Interviewer: A tryptophan on a helix of ribosome-binding factor A, from Chlorobium limicola, marks the site this nanobody is modelled against.

The target sequence is: MSIRTEKVASLLQQELGAILEKELPRSSALSTVVDVKVTADLGIARIYVSVIGTEEQRTAIMAWLHDETKYLRKLLSAKIRHHFRRIPEIEFFEDRIYERASRIEQLLREVRKAPEQHD

The starting nanobody is: EVQLVESGGGLVQPGGSLTLSCAASGFTFSNYIMAWYRQAPGKKRELVAGIIKSGVGLYADSVKGRFTISRDNAKNSVYLQMNSLRAEDTAVYYCAAALRLRRALDGEAPYWGQGTLVTVSS

A model of the two together, with the target as the first chain:
């Protein structure tokens, strides 16, 4: 990824994070933009979102992101239009890094409680 | 004029079932996020269930597995199927509508129905 695409990806991550903080309910699952990957032609930005919550909450939040992709891109465009003539189309994907990290932490707690093993 | 009209409330025995309906008019129903709230005497109004435009539902923990929210965009209606009713489900149930997710689910919806009373008693 070029320096230009890295700068675009970083800006998109920051601004989408702020947008989602304002658009998502405080009573719902916590969501974070964990990564943004932009195509070399700057045509598409792939937005990876981590959702902390029940499986139902994760499903609903990801479906909502899909439902509102055009709206969210419009909000994003309004925030950064003076940096770009045209921003990328955006696509949302779920990143399960929190779920993997919680599982690893749980496994580490179980190892600490287990009897010492010999080889 | 925006209207939300709830129906289907009534008296039911514990373990029983009711279906609540909310008929909407005055806006493009398919663009709205719909929610059911309830308020018991002396308590704050609380979210029971929400449903986004694509039909995916979200539930309060207290009703999960017992209640099902659904929508019929052709009939401009949202439903709440309530099964295995308990005394603590006794409340006035309100239909709510908002374009934005936060407003619909954080109790800040611009449109509310008049409410329908559900009483769960022997």
């Amino acid at each position: 990824m070029s320096i230009r695409t890295e700068k675009v990806a970083s800006l998109l991550q920051q601004e989408l994070g702020a947008i989602l903080e304002k658009e998502l309910p405080r009573s719902s699952a916590l969501s974070t933009v964990v990564d943004v990957k932009v195509t070399a032609d700057l045509g598409i930005a792939r937005i990876y979102v981590s959702v902390i919550g029940t499986e139902e909450q994760r499903t609903a939040i990801m479906a909502w992101l899909h439902d509102e992709t055009k709206y969210l891109r419009k909000l994003l465009s309004a925030k950064i239009r003076h940096h770009f003539r045209r921003i990328p189309e955006i696509e949302f994907f779920e990143d399960r890094i929190y779920e993997r990290a919680s599982r690893i932490e749980q496994l580490l707690r179980e190892v600490r409680k287990a009897p010492e093993q010999h080889d | 004029e925006v209207q939300l009209v709830e129906s289907g409330g009534g008296l039911v025995q514990p373990g029983g079932s009711l279906t609540l309906s909310c008929a909407a008019s005055g806006f493009t129903f398919s663009n709205y996020i719909m929610a059911w709230y309830r308020q018991a005497p002396g308590k704050k109004r609380e979210l029971v269930a929400g449903i986004i435009k694509s039909g995916v539902g979200l539930y309060a923990d207290s009703v999960k597995g017992r209640f099902t929210i659904s929508r019929d965009n052709a009939k401009n209606s949202v439903y709440l199927q309530m099964n295995s009713l308990r005394a603590e489900d006794t409340a006035v149930y309100y239909c709510a509508a908002a374009l934005r997710l936060r407003r619909a689910l954080d109790g800040e919806a611009p449109y509310w129905g008049q409410g329908t009373l559900v009483t769960v008693s022997s």

What surrounds that tryptophan?

Designer: The target's Trp64 shares its helix with Ala60, Ile61, Asp67, Glu68 and Tyr71, beside a loop running from Leu24 to Ser27. Numbering is sequential along each chain, with no antibody scheme. All structures and effects here are a model's predictions, plausible but never measured.

Interviewer: What happens on changing the binder's arginine 100 to phenylalanine?

Designer: Arg100, in CDR3, forms a salt bridge with target Glu68 and rests against Tyr71. The mutation is predicted to destabilize the complex greatly. No reliable pose emerges, so contacts cannot tell us why.

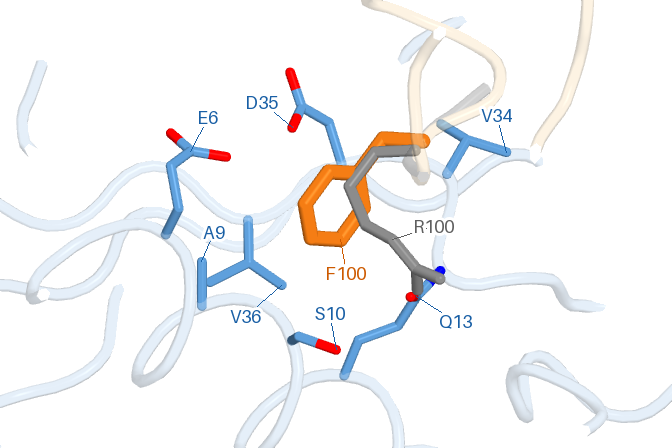
Arginine 100 (gray) to phenylalanine (orange), with the old binder overlaid on the new pose and target residues including Glu6, Gln13 and Asp35 in blue. Here and below, any dashes link polar atoms that lie close in one sampled model; the text goes by what most predictions agree on, which may be fewer bonds.

Interviewer: And leucine 101 to tryptophan?

Designer: Leu101, also in CDR3, touches target Pro25 and Trp64. Predicted affinity is higher, and this candidate becomes the baseline for further mutations. Trp101 adds target Leu24, Ala60 and Ile61. Its broad ring probably fills the hydrophobic space between loop and helix, outweighing lost hydrogen bonds to target Glu23 and Ser27.

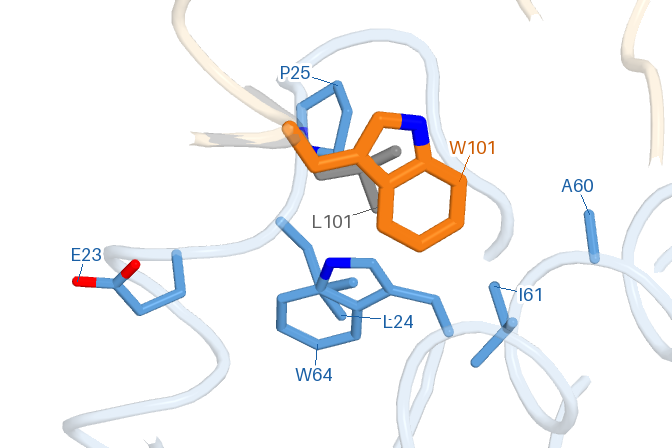
Leucine 101 to tryptophan, among target Leu24, Pro25, Ala60, Ile61 and Trp64.

Interviewer: What about arginine 102 to glutamate?

Designer: This CDR3 arginine hydrogen-bonds to the backbone of target Glu21 and Lys22 and lies along Lys22 through Pro25, near the like-charged Arg26. Predicted affinity is far lower. Glutamate stays against the loop, but its side chain cannot donate those bonds and may repel target Glu23. Binder Arg100 also leaves target Glu68 and Tyr71 for Glu23.

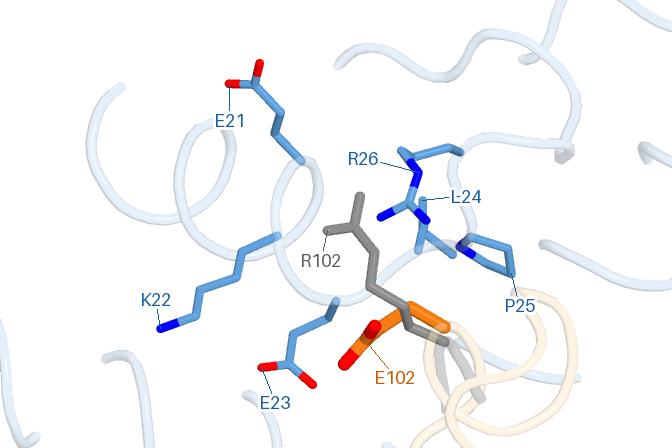
Arginine 102 to glutamate, with target Glu21 through Arg26.

Interviewer: In CDR2, what does leucine 58 to histidine do?

Designer: Leu58 leans on target Glu56 and Gln57. Predicted affinity is essentially unchanged, so the baseline keeps leucine. Histidine only grazes target Ser27, suggesting that the leucine's contacts contribute little.

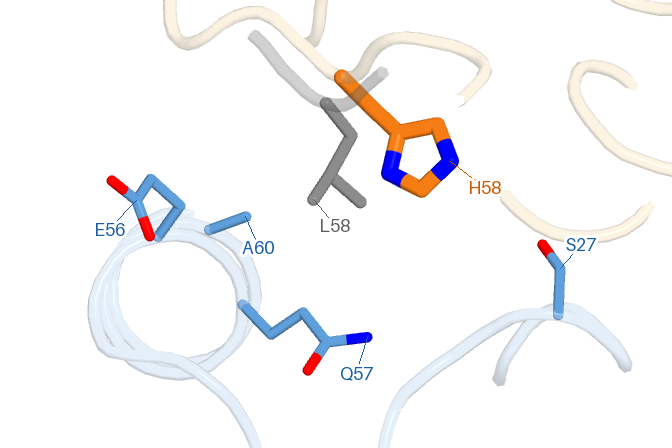
Leucine 58 to histidine, with target Ser27, Glu56, Gln57 and Ala60.

Interviewer: And aspartate 106 to tryptophan, in CDR3?

Designer: Asp106 sits against target Pro25 and Arg26, hydrogen-bonding to the latter's backbone. This is predicted to destabilize the complex severely, and the binder's placement becomes uncertain. A bulky ring may not fit where a short polar group meets the loop.

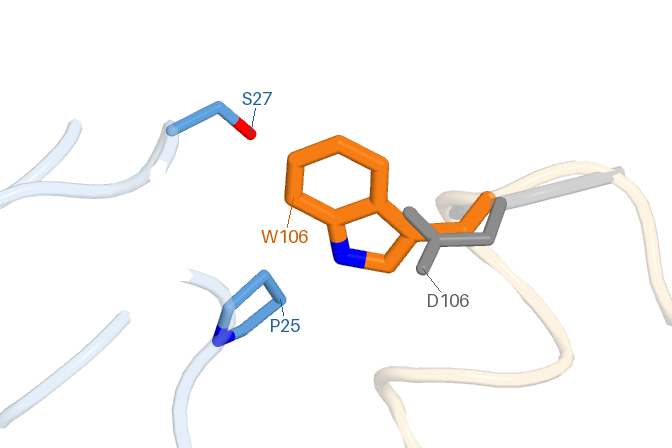
Aspartate 106 to tryptophan, with the old binder overlaid on the new pose, beside target Pro25 and Ser27.

Interviewer: How does leucine 99 to glutamate fare?

Designer: Leu99, in CDR3, just brushes target Glu68. Predicted affinity is slightly higher, and Glu99 joins the baseline. It makes no consistent target contact, so the interface does not explain the gain.

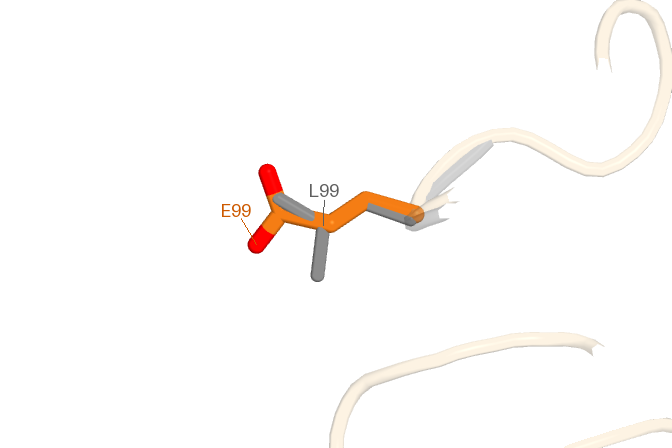
Leucine 99 to glutamate, with no target residue close enough to draw.

Interviewer: What about arginine 100 to tyrosine?

Designer: Arg100 still meets target Glu68 and Tyr71. The candidate's predicted affinity is much lower. Tyrosine keeps the Tyr71 contact without the salt bridge, the pose shifts, and binder Lys53 loses its own bridge to Glu68. Accommodating the ring may disturb CDR2.

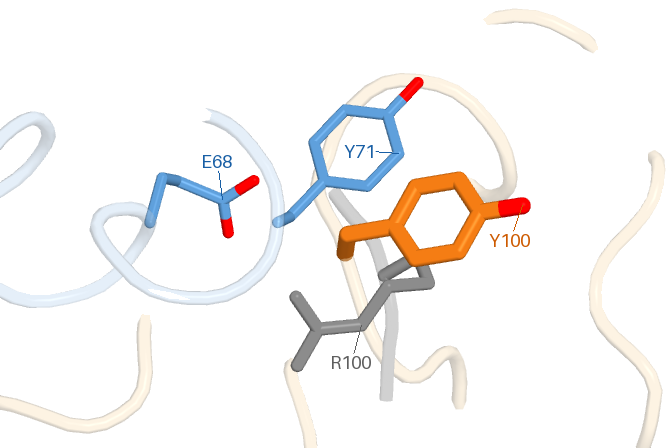
Arginine 100 to tyrosine, with the old binder overlaid on the new pose, beside target Glu68 and Tyr71.

Interviewer: And lysine 53 to histidine?

Designer: From CDR2, Lys53 lies against target Glu68 and pairs with its charge. The mutation is predicted to destabilize the complex sharply, leaving no dependable pose. Histidine, shorter and mostly neutral, probably cannot sustain that pairing.

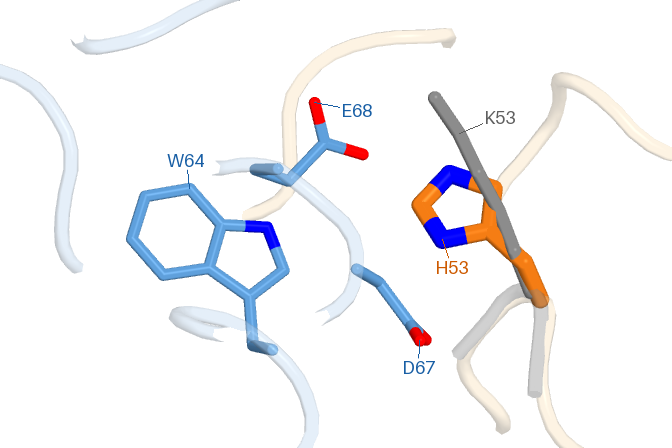
Lysine 53 to histidine, with target Trp64, Asp67 and Glu68.

Interviewer: What does arginine 100 to aspartate do?

Designer: It reverses the charge facing target Glu68 and Tyr71. Predicted affinity falls far below the baseline's. The pose is unresolved, but repulsion from target Glu68 and Glu23 is a plausible cause.

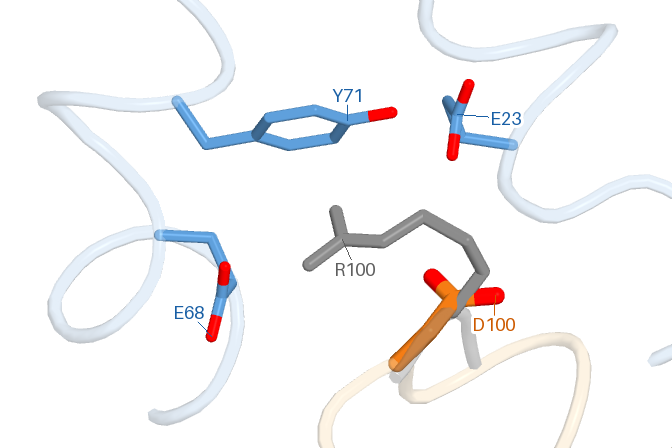
Arginine 100 to aspartate, with target Glu23, Glu68 and Tyr71.

Interviewer: And arginine 102 to alanine?

Designer: In this baseline, Arg102 bonds to the backbone of target Glu21, Lys22 and Leu24 and touches Pro25. Predicted affinity is lower. Alanine only skims that stretch, and binder Arg100 again switches to target Glu23. Since alanine adds neither charge nor bulk, the arginine's own bonds and packing probably matter.

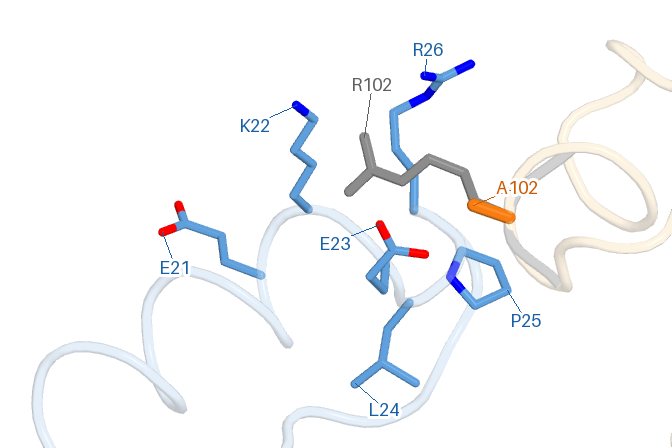
Arginine 102 to alanine, with target Glu21 through Arg26.

Interviewer: How about arginine 100 to tryptophan?

Designer: A large ring replaces the flexible chain reaching target Glu68 and Tyr71. It is predicted to destabilize the complex greatly, with no trustworthy pose. As with phenylalanine and tyrosine, the ring may be too bulky here.

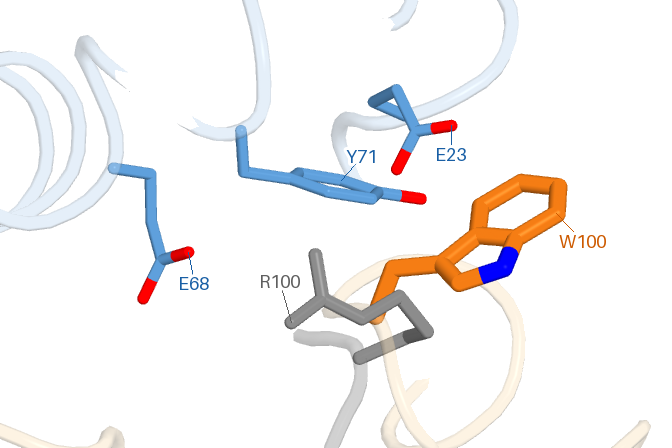
Arginine 100 to tryptophan, with target Glu23, Glu68 and Tyr71.

Interviewer: And leucine 105 to methionine?

Designer: Leu105, in CDR3, rests on target Pro25. The mutation is predicted to stabilize the complex and enters the baseline. Methionine touches the same proline. Its flexible, unbranched chain may fit the ring more closely, though the contacts show no difference.

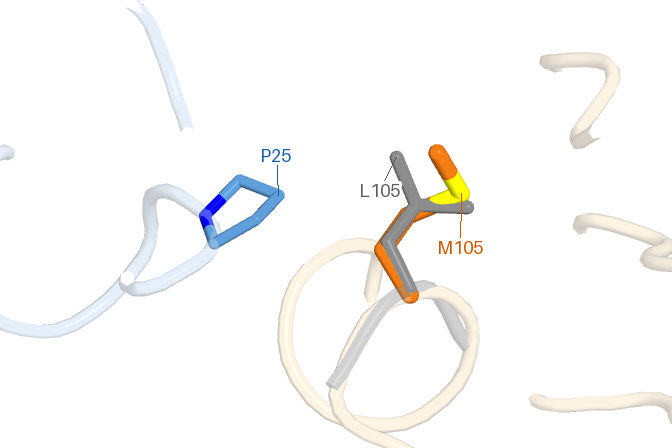
Leucine 105 to methionine, beside target Pro25.

Interviewer: What happens with arginine 100 to histidine?

Designer: Arg100 again starts against target Glu68 and Tyr71. Predicted affinity holds about level, and arginine stays. Histidine retains Tyr71 without the salt bridge, so that bridge appears dispensable, at least in this baseline. A small polar ring may be tolerated where larger rings are not.

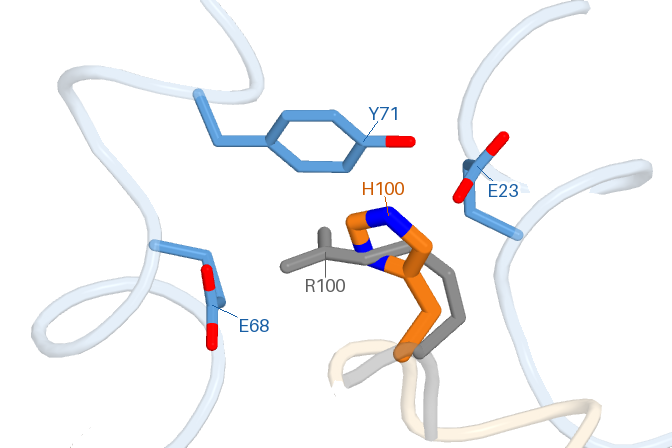
Arginine 100 to histidine, with target Glu23, Glu68 and Tyr71.

Interviewer: And arginine 102 to leucine?

Designer: Arg102 bonds to the backbone of target Glu21 and Lys22 and lies against Leu24 and Pro25. Predicted affinity is far lower, and the model finds no convincing arrangement. Hydrophobic bulk apparently cannot replace a long hydrogen-bond donor.

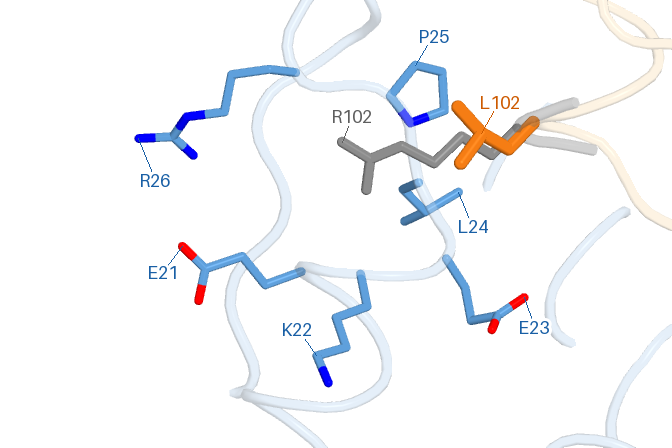
Arginine 102 to leucine, with target Glu21 through Arg26.

Interviewer: What about tryptophan 101 to serine?

Designer: Trp101 spans target Leu24, Pro25, Ala60, Ile61 and Trp64. Serine is predicted to destabilize the complex. It reaches only Pro25 and Trp64, probably leaving the hydrophobic space underfilled.

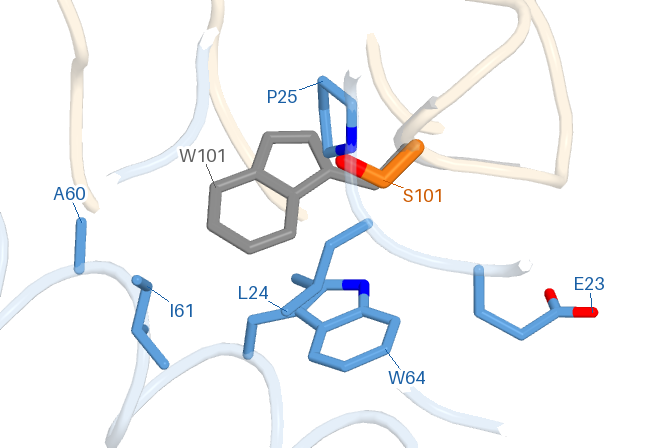
Tryptophan 101 to serine, among target Leu24, Pro25, Ala60, Ile61 and Trp64.

Interviewer: And tryptophan 101 to leucine?

Designer: This returns the starting residue to that same patch, and predicted affinity is lower. Leucine also reaches only target Pro25 and Trp64, which suggests that hydrophobicity needs to come with size here.

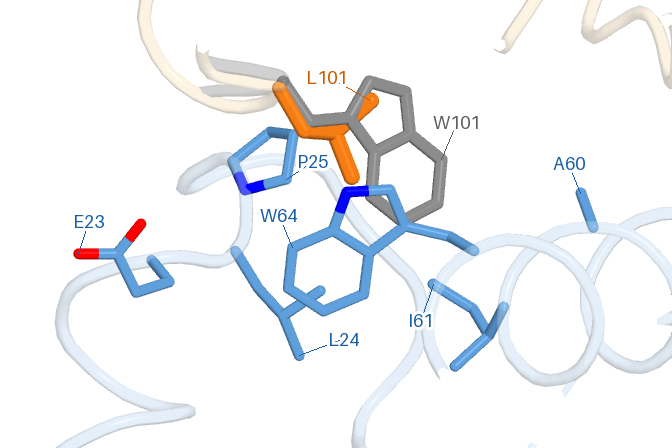
Tryptophan 101 to leucine, among target Leu24, Pro25, Ala60, Ile61 and Trp64.

Interviewer: How does glutamate 99 to arginine fare?

Designer: Glu99 at most grazes target Glu68. Predicted affinity scarcely moves, so glutamate stays. Arginine finds no lasting partner, while binder Arg100 trades target Glu68 and Tyr71 for a salt bridge with Glu23. The sign of the charge at position 99 seems unimportant.

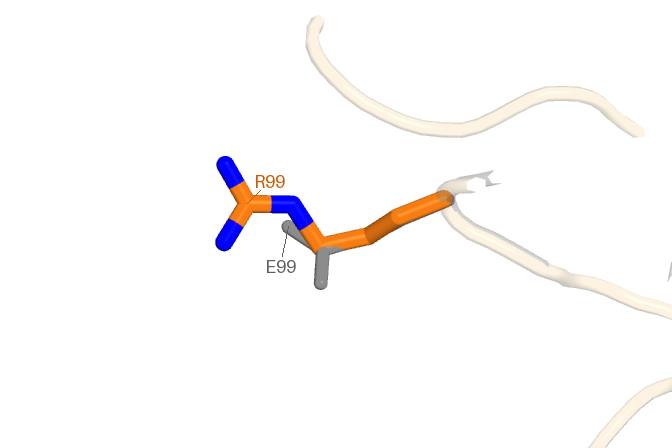
Glutamate 99 to arginine, with no target residue close enough to draw.

Interviewer: Which candidate is best overall?

Designer: The one combining leucine 101 to tryptophan, leucine 99 to glutamate and leucine 105 to methionine. Its predicted affinity is far higher than the starting nanobody's, and its interface is modelled with confidence.

Its sequence is: EVQLVESGGGLVQPGGSLTLSCAASGFTFSNYIMAWYRQAPGKKRELVAGIIKSGVGLYADSVKGRFTISRDNAKNSVYLQMNSLRAEDTAVYYCAAAERWRRAMDGEAPYWGQGTLVTVSS

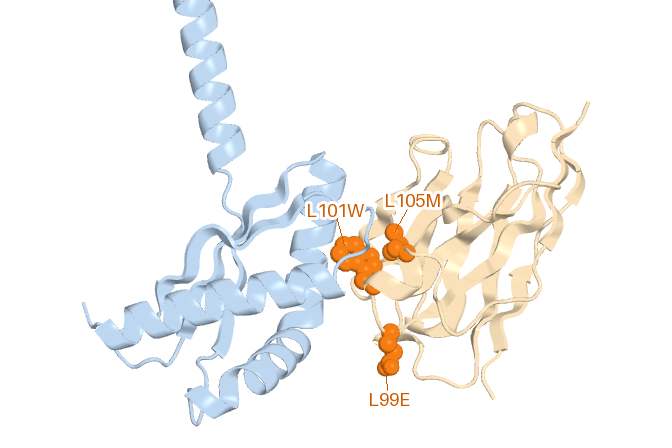
The whole final complex, target pale blue and binder pale orange, with side chains that differ from the start as orange spheres.

Interviewer: So what does this target want from a binder?

Designer: In CDR3, the predictions favor a large aromatic at 101 between target Pro25 and Trp64, arginine at 102 to bond with the target backbone, and methionine at 105 against Pro25. They favor keeping the small, acidic Asp106, which joins binder Glu108 in pairing with target Arg26 in the final model. Position 100 suits arginine or histidine against target Tyr71.

In CDR2, they favor Lys53 opposite target Glu68. Binder Ile52, Ser54 and Val56 also meet that helix, though no mutation tests them, while positions 58 and 99 look more forgiving. The predictions argue against large rings or aspartate at 100, smaller residues at 101, glutamate, alanine or leucine at 102, histidine at 53 and tryptophan at 106.